Student: The target is a YciI family protein from Weeksellaceae: MKYFIVNYTHPDEEGWKKFLQPHIDFLVDCVSKGYIYSSGPIMDSNVRSAMIIFSVESKAEAERLISEDPYTIHGQVGSCTIFEWTPLFGIMSNGTNEIPQELIS

The starting binder is a nanobody: EVQLVESGGGLVQPGGSLRLSCVGSGRLSDIFYMGWYRQAPGQEPEFLARIFESGYTNYADSVKGRFTISRDLAKSTVYLQMDYLKPEDTAVYYCNALGSGSDGAAWGQGTQVTVSS

Backbone model:
Amino acid sequence: MKYFIVNYTHPDEEGWKKFLQPHIDFLVDCVSKGYIYSSGPIMDSNVRSAMIIFSVESKAEAERLISEDPYTIHGQVGSCTIFEWTPLFGIMSNGTNEIPQELIS
Amino acid sequence: EVQLVESGGGLVQPGGSLRLSCVGSGRLSDIFYMGWYRQAPGQEPEFLARIFESGYTNYADSVKGRFTISRDLAKSTVYLQMDYLKPEDTAVYYCNALGSGSDGAAWGQGTQVTVSS
Repeated sequence: MKYFIVNYTHPDEEGWKKFLQPHIDFLVDCVSKGYIYSSGPIMDSNVRSAMIIFSVESKAEAERLISEDPYTIHGQVGSCTIFEWTPLFGIMSNGTNEIPQELIS
Repeated sequence: EVQLVESGGGLVQPGGSLRLSCVGSGRLSDIFYMGWYRQAPGQEPEFLARIFESGYTNYADSVKGRFTISRDLAKSTVYLQMDYLKPEDTAVYYCNALGSGSDGAAWGQGTQVTVSS
């Protein structure tokens, strides 16, 4: 199981609002299937933005889910970044609260 | 900034094939995905196919099995191979791309495809 941090931007506010409910329905479906570790808006940005952390087996699976997002389907994503992430510490983490030796060497 | 130019549209008989090309100006290594949409008169734009940075491809159900997206990174080009064309495929076809980070989205000007006997 791997985690992928995806950041979206939505520079077209009207388009963002138009597809907001379909996007929420997509997110709820992903949550029900265990594909979302956490998701929410990025509150302190110049452009409307959101972060989705997918819990999936590969980058290609994360890309598949991105392709099914109504915002992607309807061209409402202004930019998108994706990073593989390993949760080690924190309240939401299933990690060990330790740094694995291989990340230090 | 990425700019996209489509080509390869035209008139074709039902059952025929066309290959659309979309040439990007700019660095495609900064592209998160590229894809194709179409729009017939009086209709909303329809997603057709997308190819991601990893090579993962995604297709609309309406064209799955008939259309194939591919790319040539050396030529900064994405292709849409369209086989077994039907009159219902008549539309203006658009290429789009989504850049990584602040590069933003880009759309081509469109190329007309007409399927008619």

How does it sit on the target?

Tutor: None of these binders has been made or tested, so every structure and outcome is a prediction. Residues are numbered sequentially along each chain, not by an antibody scheme.

The binder's CDR2 loop lies along a target helix, with Phe52 against the target's Glu63, Ile66 and Ser67, and Tyr56 against its Glu63 and Arg64. In CDR1, Phe32 reaches the target's Ile66, Cys80 and Ile82. CDR3 follows a target strand, where binder Leu98 covers target Val77 through Cys80. The binder's Tyr33, Tyr37 and Arg50 gather around target Thr72.

Student: Is the phenylalanine 52 to histidine mutant predicted to bind better, worse or the same as the start?

Tutor: Worse. The phenyl ring rests on the target's Glu63, Ile66 and Ser67, while the mutant cannot be placed reliably. Histidine is smaller and more polar, so it probably makes a poorer cover for that isoleucine.

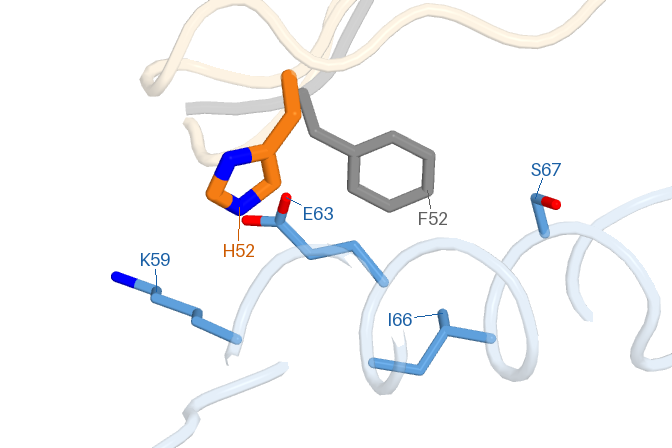
Phenylalanine 52 to histidine, overlaid on the earlier pose, with the old side chain gray, the new one orange, and target Lys59, Glu63, Ile66 and Ser67 blue. Throughout, dashed lines are the polar contacts of just the one model drawn; some don't hold up in repeat predictions, and the text doesn't count them.

Student: Does glycine 99 to leucine weaken or strengthen the predicted grip?

Tutor: It weakens it. Gly99 in CDR3 only grazes target Ser79 and Cys80, and the mutant has no dependable pose. Leucine may fit this loop poorly, but the contacts don't settle the cause.

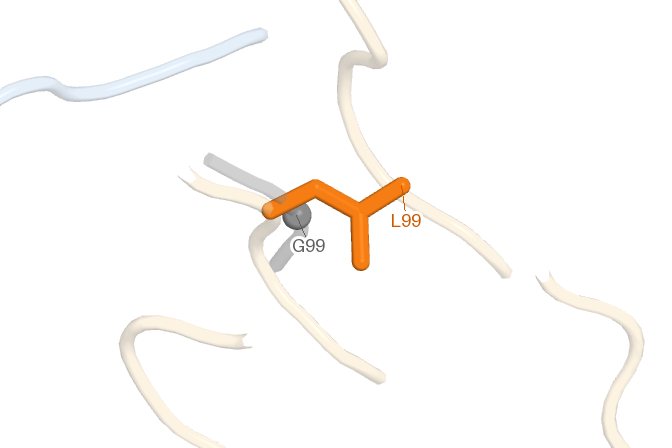
Glycine 99 to leucine, with no target residue near enough to draw.

Student: Does combining asparagine 58 to arginine, leucine 98 to phenylalanine and glycine 101 to alanine sacrifice binding strength?

Tutor: Yes, predicted strength drops. Beforehand, binder Asn58 hydrogen-bonds to target Ser67, Leu98 lies on the strand, and the backbone of Gly101 bonds to target Ser79. Afterward, the binder's placement is uncertain. Every swap adds bulk, so crowding is plausible, but none can be singled out.

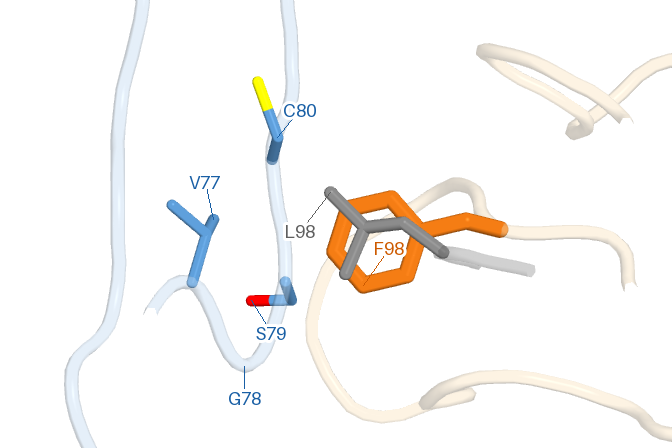
Leucine 98 to phenylalanine, beside target Val77, Gly78, Ser79 and Cys80.

Student: With leucine 98 to aspartate, does the binder still hold on as well?

Tutor: No, it is expected to hold on less well. Leucine covers the largely nonpolar target stretch from Val77 to Cys80, and aspartate yields no convincing arrangement. Burying a charge there without a partner would likely be costly.

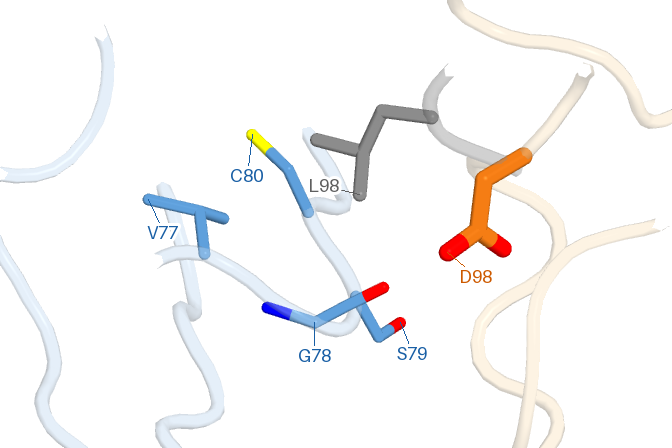
Leucine 98 to aspartate, beside target Val77, Gly78, Ser79 and Cys80.

Student: How does tyrosine 56 to glutamine stack up against the running best?

Tutor: Behind it in predicted binding. Tyrosine lies across the target's Glu63 and Arg64, while glutamine leaves the pose unresolved. A broad ring can cover the carbon stems of those charged residues, which a flexible amide probably does less well.

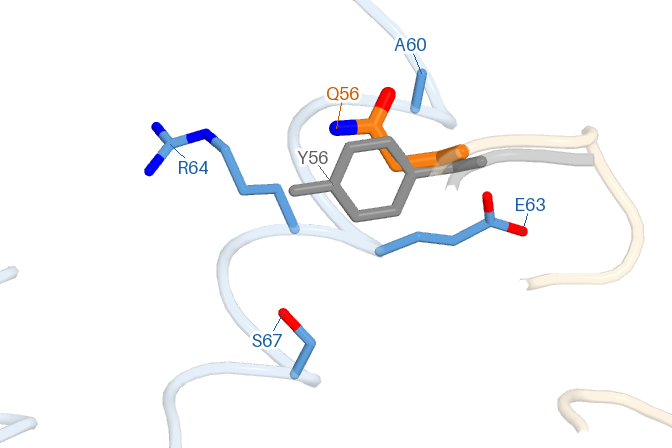
Tyrosine 56 to glutamine, near target Ala60, Glu63, Arg64 and Ser67.

Student: After tyrosine 56 to lysine, does the binder attach better?

Tutor: No, it is predicted to attach less well. Lysine could in principle pair with target Glu63, but no trustworthy pose supports that. It gives up the ring and may also be repelled by target Arg64.

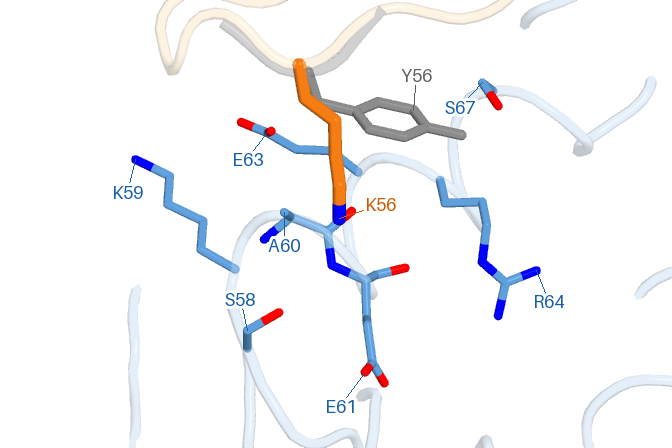
Tyrosine 56 to lysine, overlaid on the earlier pose, among target residues including Ala60, Glu63 and Arg64.

Student: And is tyrosine 56 to arginine better, worse or the same for binding?

Tutor: Worse, by prediction, and again the new contacts are uncertain. Since neutral glutamine also falls behind, charge alone cannot explain these mutants. The simpler inference is that this site favors tyrosine's ring.

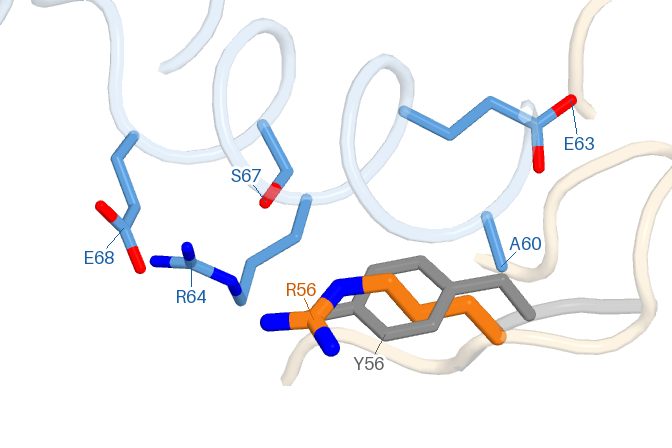
Tyrosine 56 to arginine, near target Ala60, Glu63, Arg64, Ser67 and Glu68.

Student: Does glycine 101 to serine weaken or strengthen the grip?

Tutor: It strengthens the predicted grip greatly, and this mutant replaces the start as the running best. Yet the backbone bond to target Ser79 goes, and serine makes no lasting contact of its own. Elsewhere, binder Ser54 gains contact with target Lys59 and a backbone bond to target Glu63, while binder Tyr56 reaches target Ala60. The binder's Tyr33 leaves target Thr72, and its Tyr37 loses hydrogen bonds to the backbone of target Thr72 and Ile73. Serine may restrict CDR3 to a useful shape, but this exchange of contacts doesn't explain so large a gain.

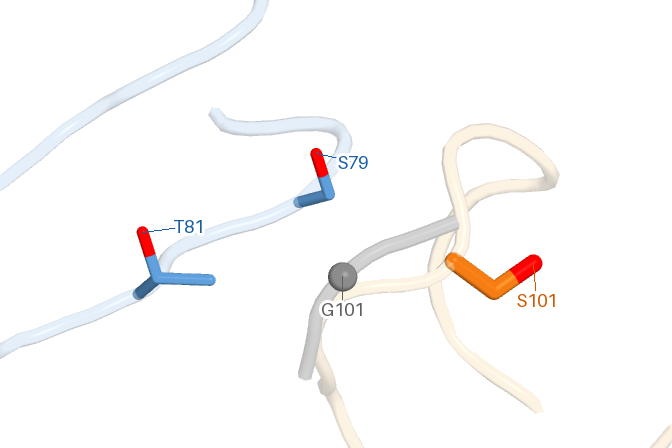
Glycine 101 to serine, with target Ser79 and Thr81.

Student: Do phenylalanine 32 to methionine, arginine 50 to aspartate and phenylalanine 52 to valine together sacrifice strength?

Tutor: Yes, computed strength falls. Binder Met32 touches target Glu63, Ile66 and Cys80 but misses Ile82. Binder Val52 keeps target Glu63 and loses Ser67, and position 50 trades a faint touch on target Thr72 for one on Ser67. The whole binder shifts, regaining contacts at target Thr72 while its Tyr56 leaves target Ala60 and Glu63. Losing both rings may loosen the fit, though the charge reversal could matter too.

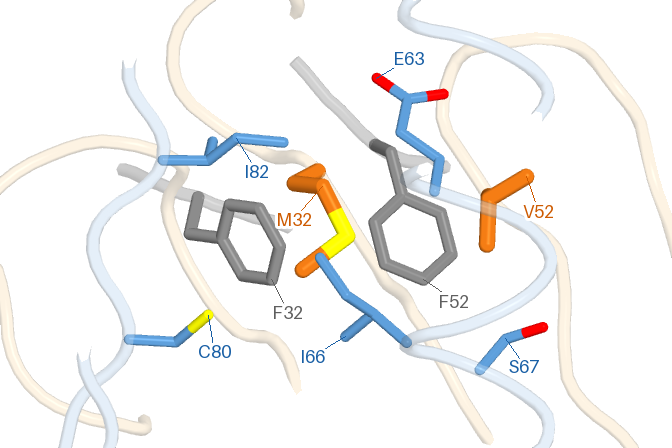
Phenylalanine 32 to methionine and phenylalanine 52 to valine, with target Glu63, Ile66, Ser67, Cys80 and Ile82.

Student: Does the leucine 98 to valine mutant hold on as well as before?

Tutor: Yes, and even better in the prediction, so valine joins Ser101 in the running best. Leucine touches target Val77 and Ser79, whereas valine touches Ser79 and Cys80. The binder's Tyr33 and Tyr37 recover their contacts around target Thr72 and Ile73, while the recent gains at its Ser54 and Tyr56 disappear. Valine stays nonpolar, unlike aspartate, and its shorter shape may seat this side of the binder more comfortably.

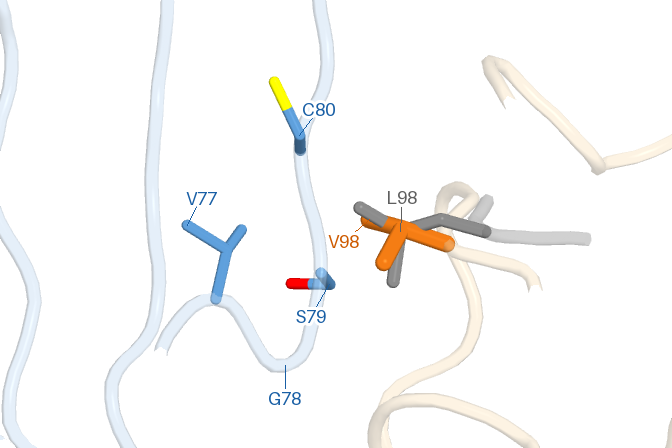
Leucine 98 to valine, beside target Val77, Gly78, Ser79 and Cys80.

Student: How does asparagine 58 to histidine compare with the running best?

Tutor: It is ahead on predicted binding and is carried forward. At this stage asparagine simply rests against target Ser67. Histidine hydrogen-bonds to that serine and lies against both it and target Glu68, and binder Arg50 gains a bond to the same serine. A compact polar ring seems to suit this spot by offering packing and hydrogen bonding together.

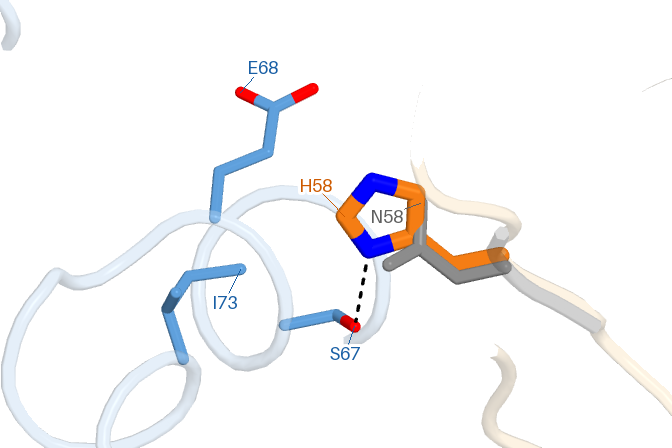
Asparagine 58 to histidine, with target Ser67, Glu68 and Ile73.

Student: After arginine 50 to threonine, tyrosine 56 to arginine and histidine 58 to serine, does the binder attach better?

Tutor: No, the modelled attachment is weaker. Binder Arg50 bonds to target Ser67 and the backbone of Thr72, while threonine makes no stable contact. Binder Ser58 keeps the bond to target Ser67 but loses histidine's packing, and binder Tyr37 lets go of target Ile73. The new Arg56 does lie along target Ala60, Glu63 and Arg64. The thinner hydrogen-bond network may contribute, although arginine at 56 is also unfavorable alone in the starting design.

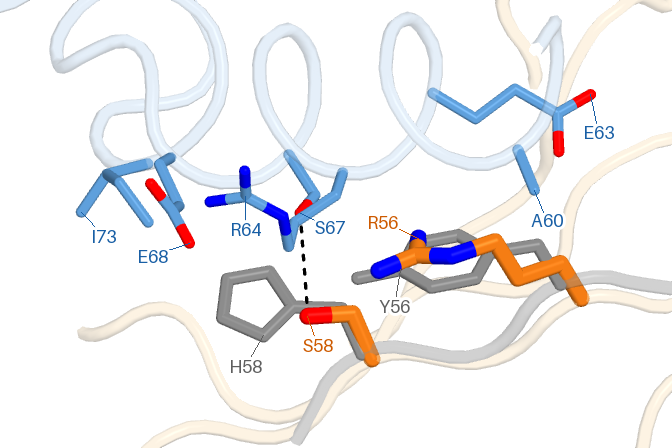
Tyrosine 56 to arginine and histidine 58 to serine, with target residues including Glu63, Arg64, Ser67 and Glu68.

Student: Is a mutant with phenylalanine 32 to serine, glycine 99 to phenylalanine and serine 100 to histidine better, worse or the same?

Tutor: Worse in predicted binding. The binder's Ser32 and His100 both gain hydrogen bonds to the backbone of target Cys80, and Phe99 keeps the backbone bond that glycine now makes there. However, position 32 loses its packing against target Glu63, Ile66 and Ile82. Extra polar bonds may not repay that lost cover, though the swaps aren't separated.

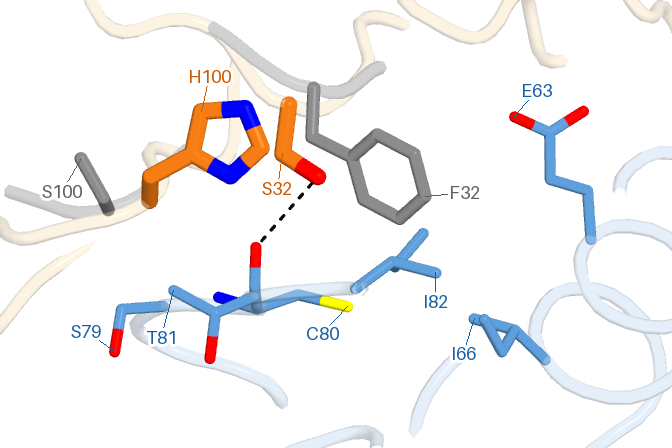
Phenylalanine 32 to serine and serine 100 to histidine, with target residues including Ile66, Cys80 and Ile82.

Student: Do phenylalanine 32 to isoleucine, threonine 57 to isoleucine and glycine 99 to glutamine weaken or strengthen the grip?

Tutor: They strengthen the computed grip, and all three enter the running best. Binder Ile32 gives up target Glu63 and Ile66 but keeps Cys80 and Ile82, a reasonable match for a nonpolar side chain. Binder Gln99 preserves the backbone bond to target Cys80, and Val98 gains contact with target Val77. Position 57 has no persistent contact before or after. The contacts don't reveal which swap brings the gain.

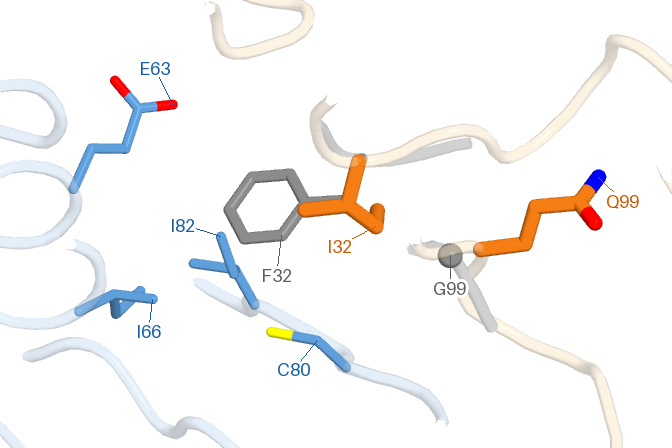
Phenylalanine 32 to isoleucine and glycine 99 to glutamine, with target Glu63, Ile66, Cys80 and Ile82.

Student: Does tyrosine 33 to glutamine sacrifice binding strength?

Tutor: Yes, the prediction is weaker. Tyrosine leans on target Thr72, while glutamine only brushes it and Ile66. Binder Arg50 also loses its bond to the backbone of target Ser67, and binder Val98 leaves target Val77. The ring may therefore help support neighboring contacts.

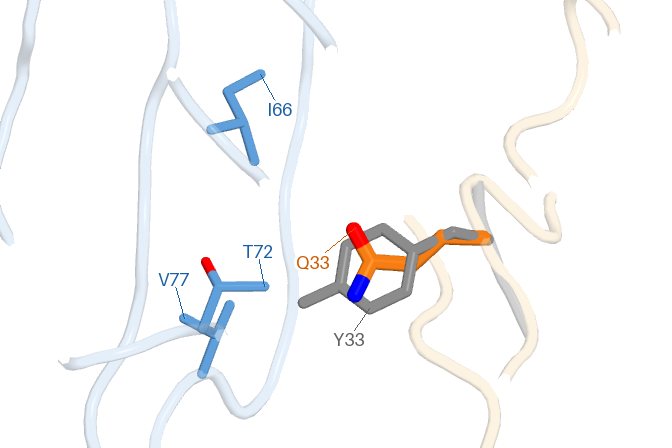
Tyrosine 33 to glutamine, with target Ile66, Thr72 and Val77.

Student: With tyrosine 33 to phenylalanine, histidine 58 to aspartate and serine 100 to asparagine, does it hold on as well?

Tutor: No, it is expected to hold less well. Binder Phe33 keeps target Thr72 and adds Cys80, and position 100 still just skims the strand. Binder Asp58 retains the bond to target Ser67 but loses contact with Glu68. Repulsion from that glutamate is plausible, though no single swap is isolated.

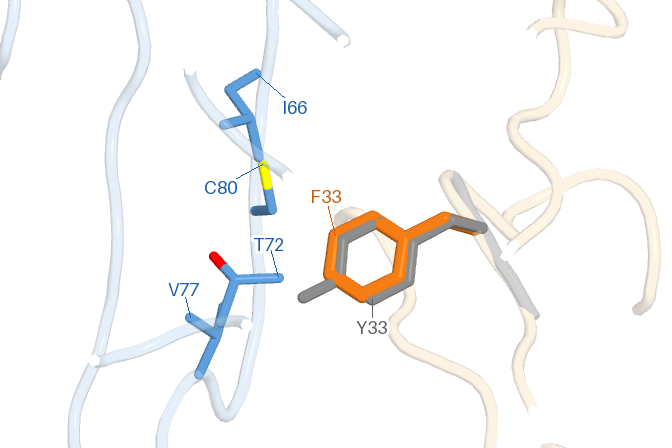
Tyrosine 33 to phenylalanine, with target Ile66, Thr72, Val77 and Cys80.

Student: How does aspartate 103 to serine stack up?

Tutor: Roughly level in predicted binding, so the running best keeps aspartate. Either side chain scarcely meets target Pro11, which suggests that the charge at this peripheral CDR3 position matters little.

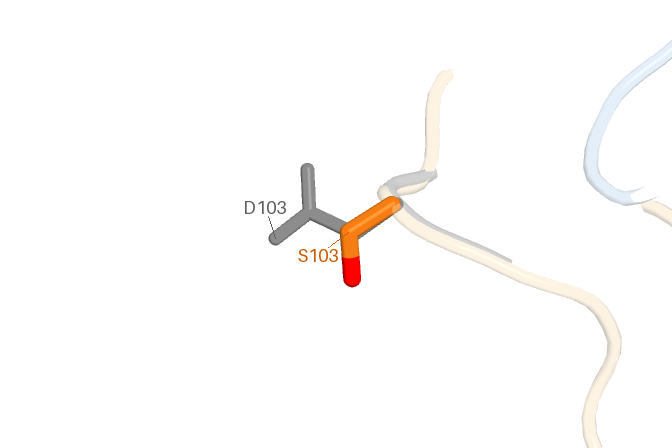
Aspartate 103 to serine, with no target residue near enough to draw.

Student: Which design is best overall?

Tutor: The one carrying Ile32, Ile57, His58, Val98, Gln99 and Ser101. It has a confidently modelled interface and is predicted to bind far better than the start. Its sequence is: EVQLVESGGGLVQPGGSLRLSCVGSGRLSDIIYMGWYRQAPGQEPEFLARIFESGYIHYADSVKGRFTISRDLAKSTVYLQMDYLKPEDTAVYYCNAVQSSSDGAAWGQGTQVTVSS

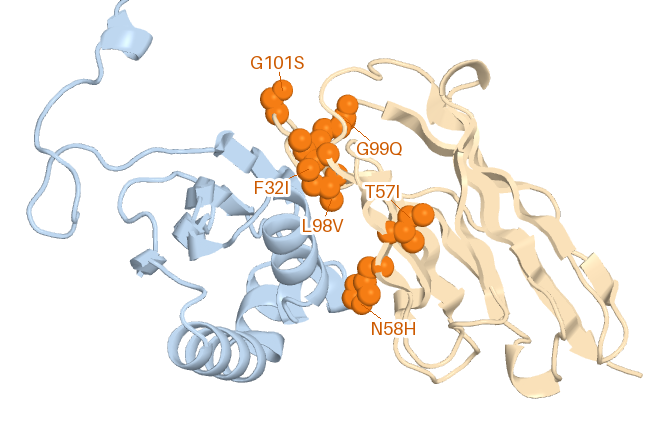
The whole final complex, with the target pale blue, the binder pale orange and the side chains that differ from the start as orange spheres.

Student: So what does this target want from a binder?

Tutor: Along the target surface from Ala60 to Glu68, the predictions favor rings on the binder: Phe52, Tyr56 and the polar His58. Around target Thr72 and Ile73, they favor the binder's Tyr33 ring, with Tyr37 and Arg50 bonding to the target backbone. At the strand, they favor compact, nonpolar Val98 and appear to prefer a nonpolar residue at 32 that reaches target Cys80 and Ile82, while binder positions 99 and 105 supply backbone hydrogen bonds. Serine is strongly favored over glycine at binder position 101, despite lacking a steady contact.

On the binder, the predictions disfavor histidine at 52, flexible polar or charged replacements for Tyr56, glutamine at 33, aspartate at 98 and leucine at 99. Shortening Arg50, or putting serine at 32 or aspartate at 58, also looks unfavorable, though that evidence comes only from combined swaps.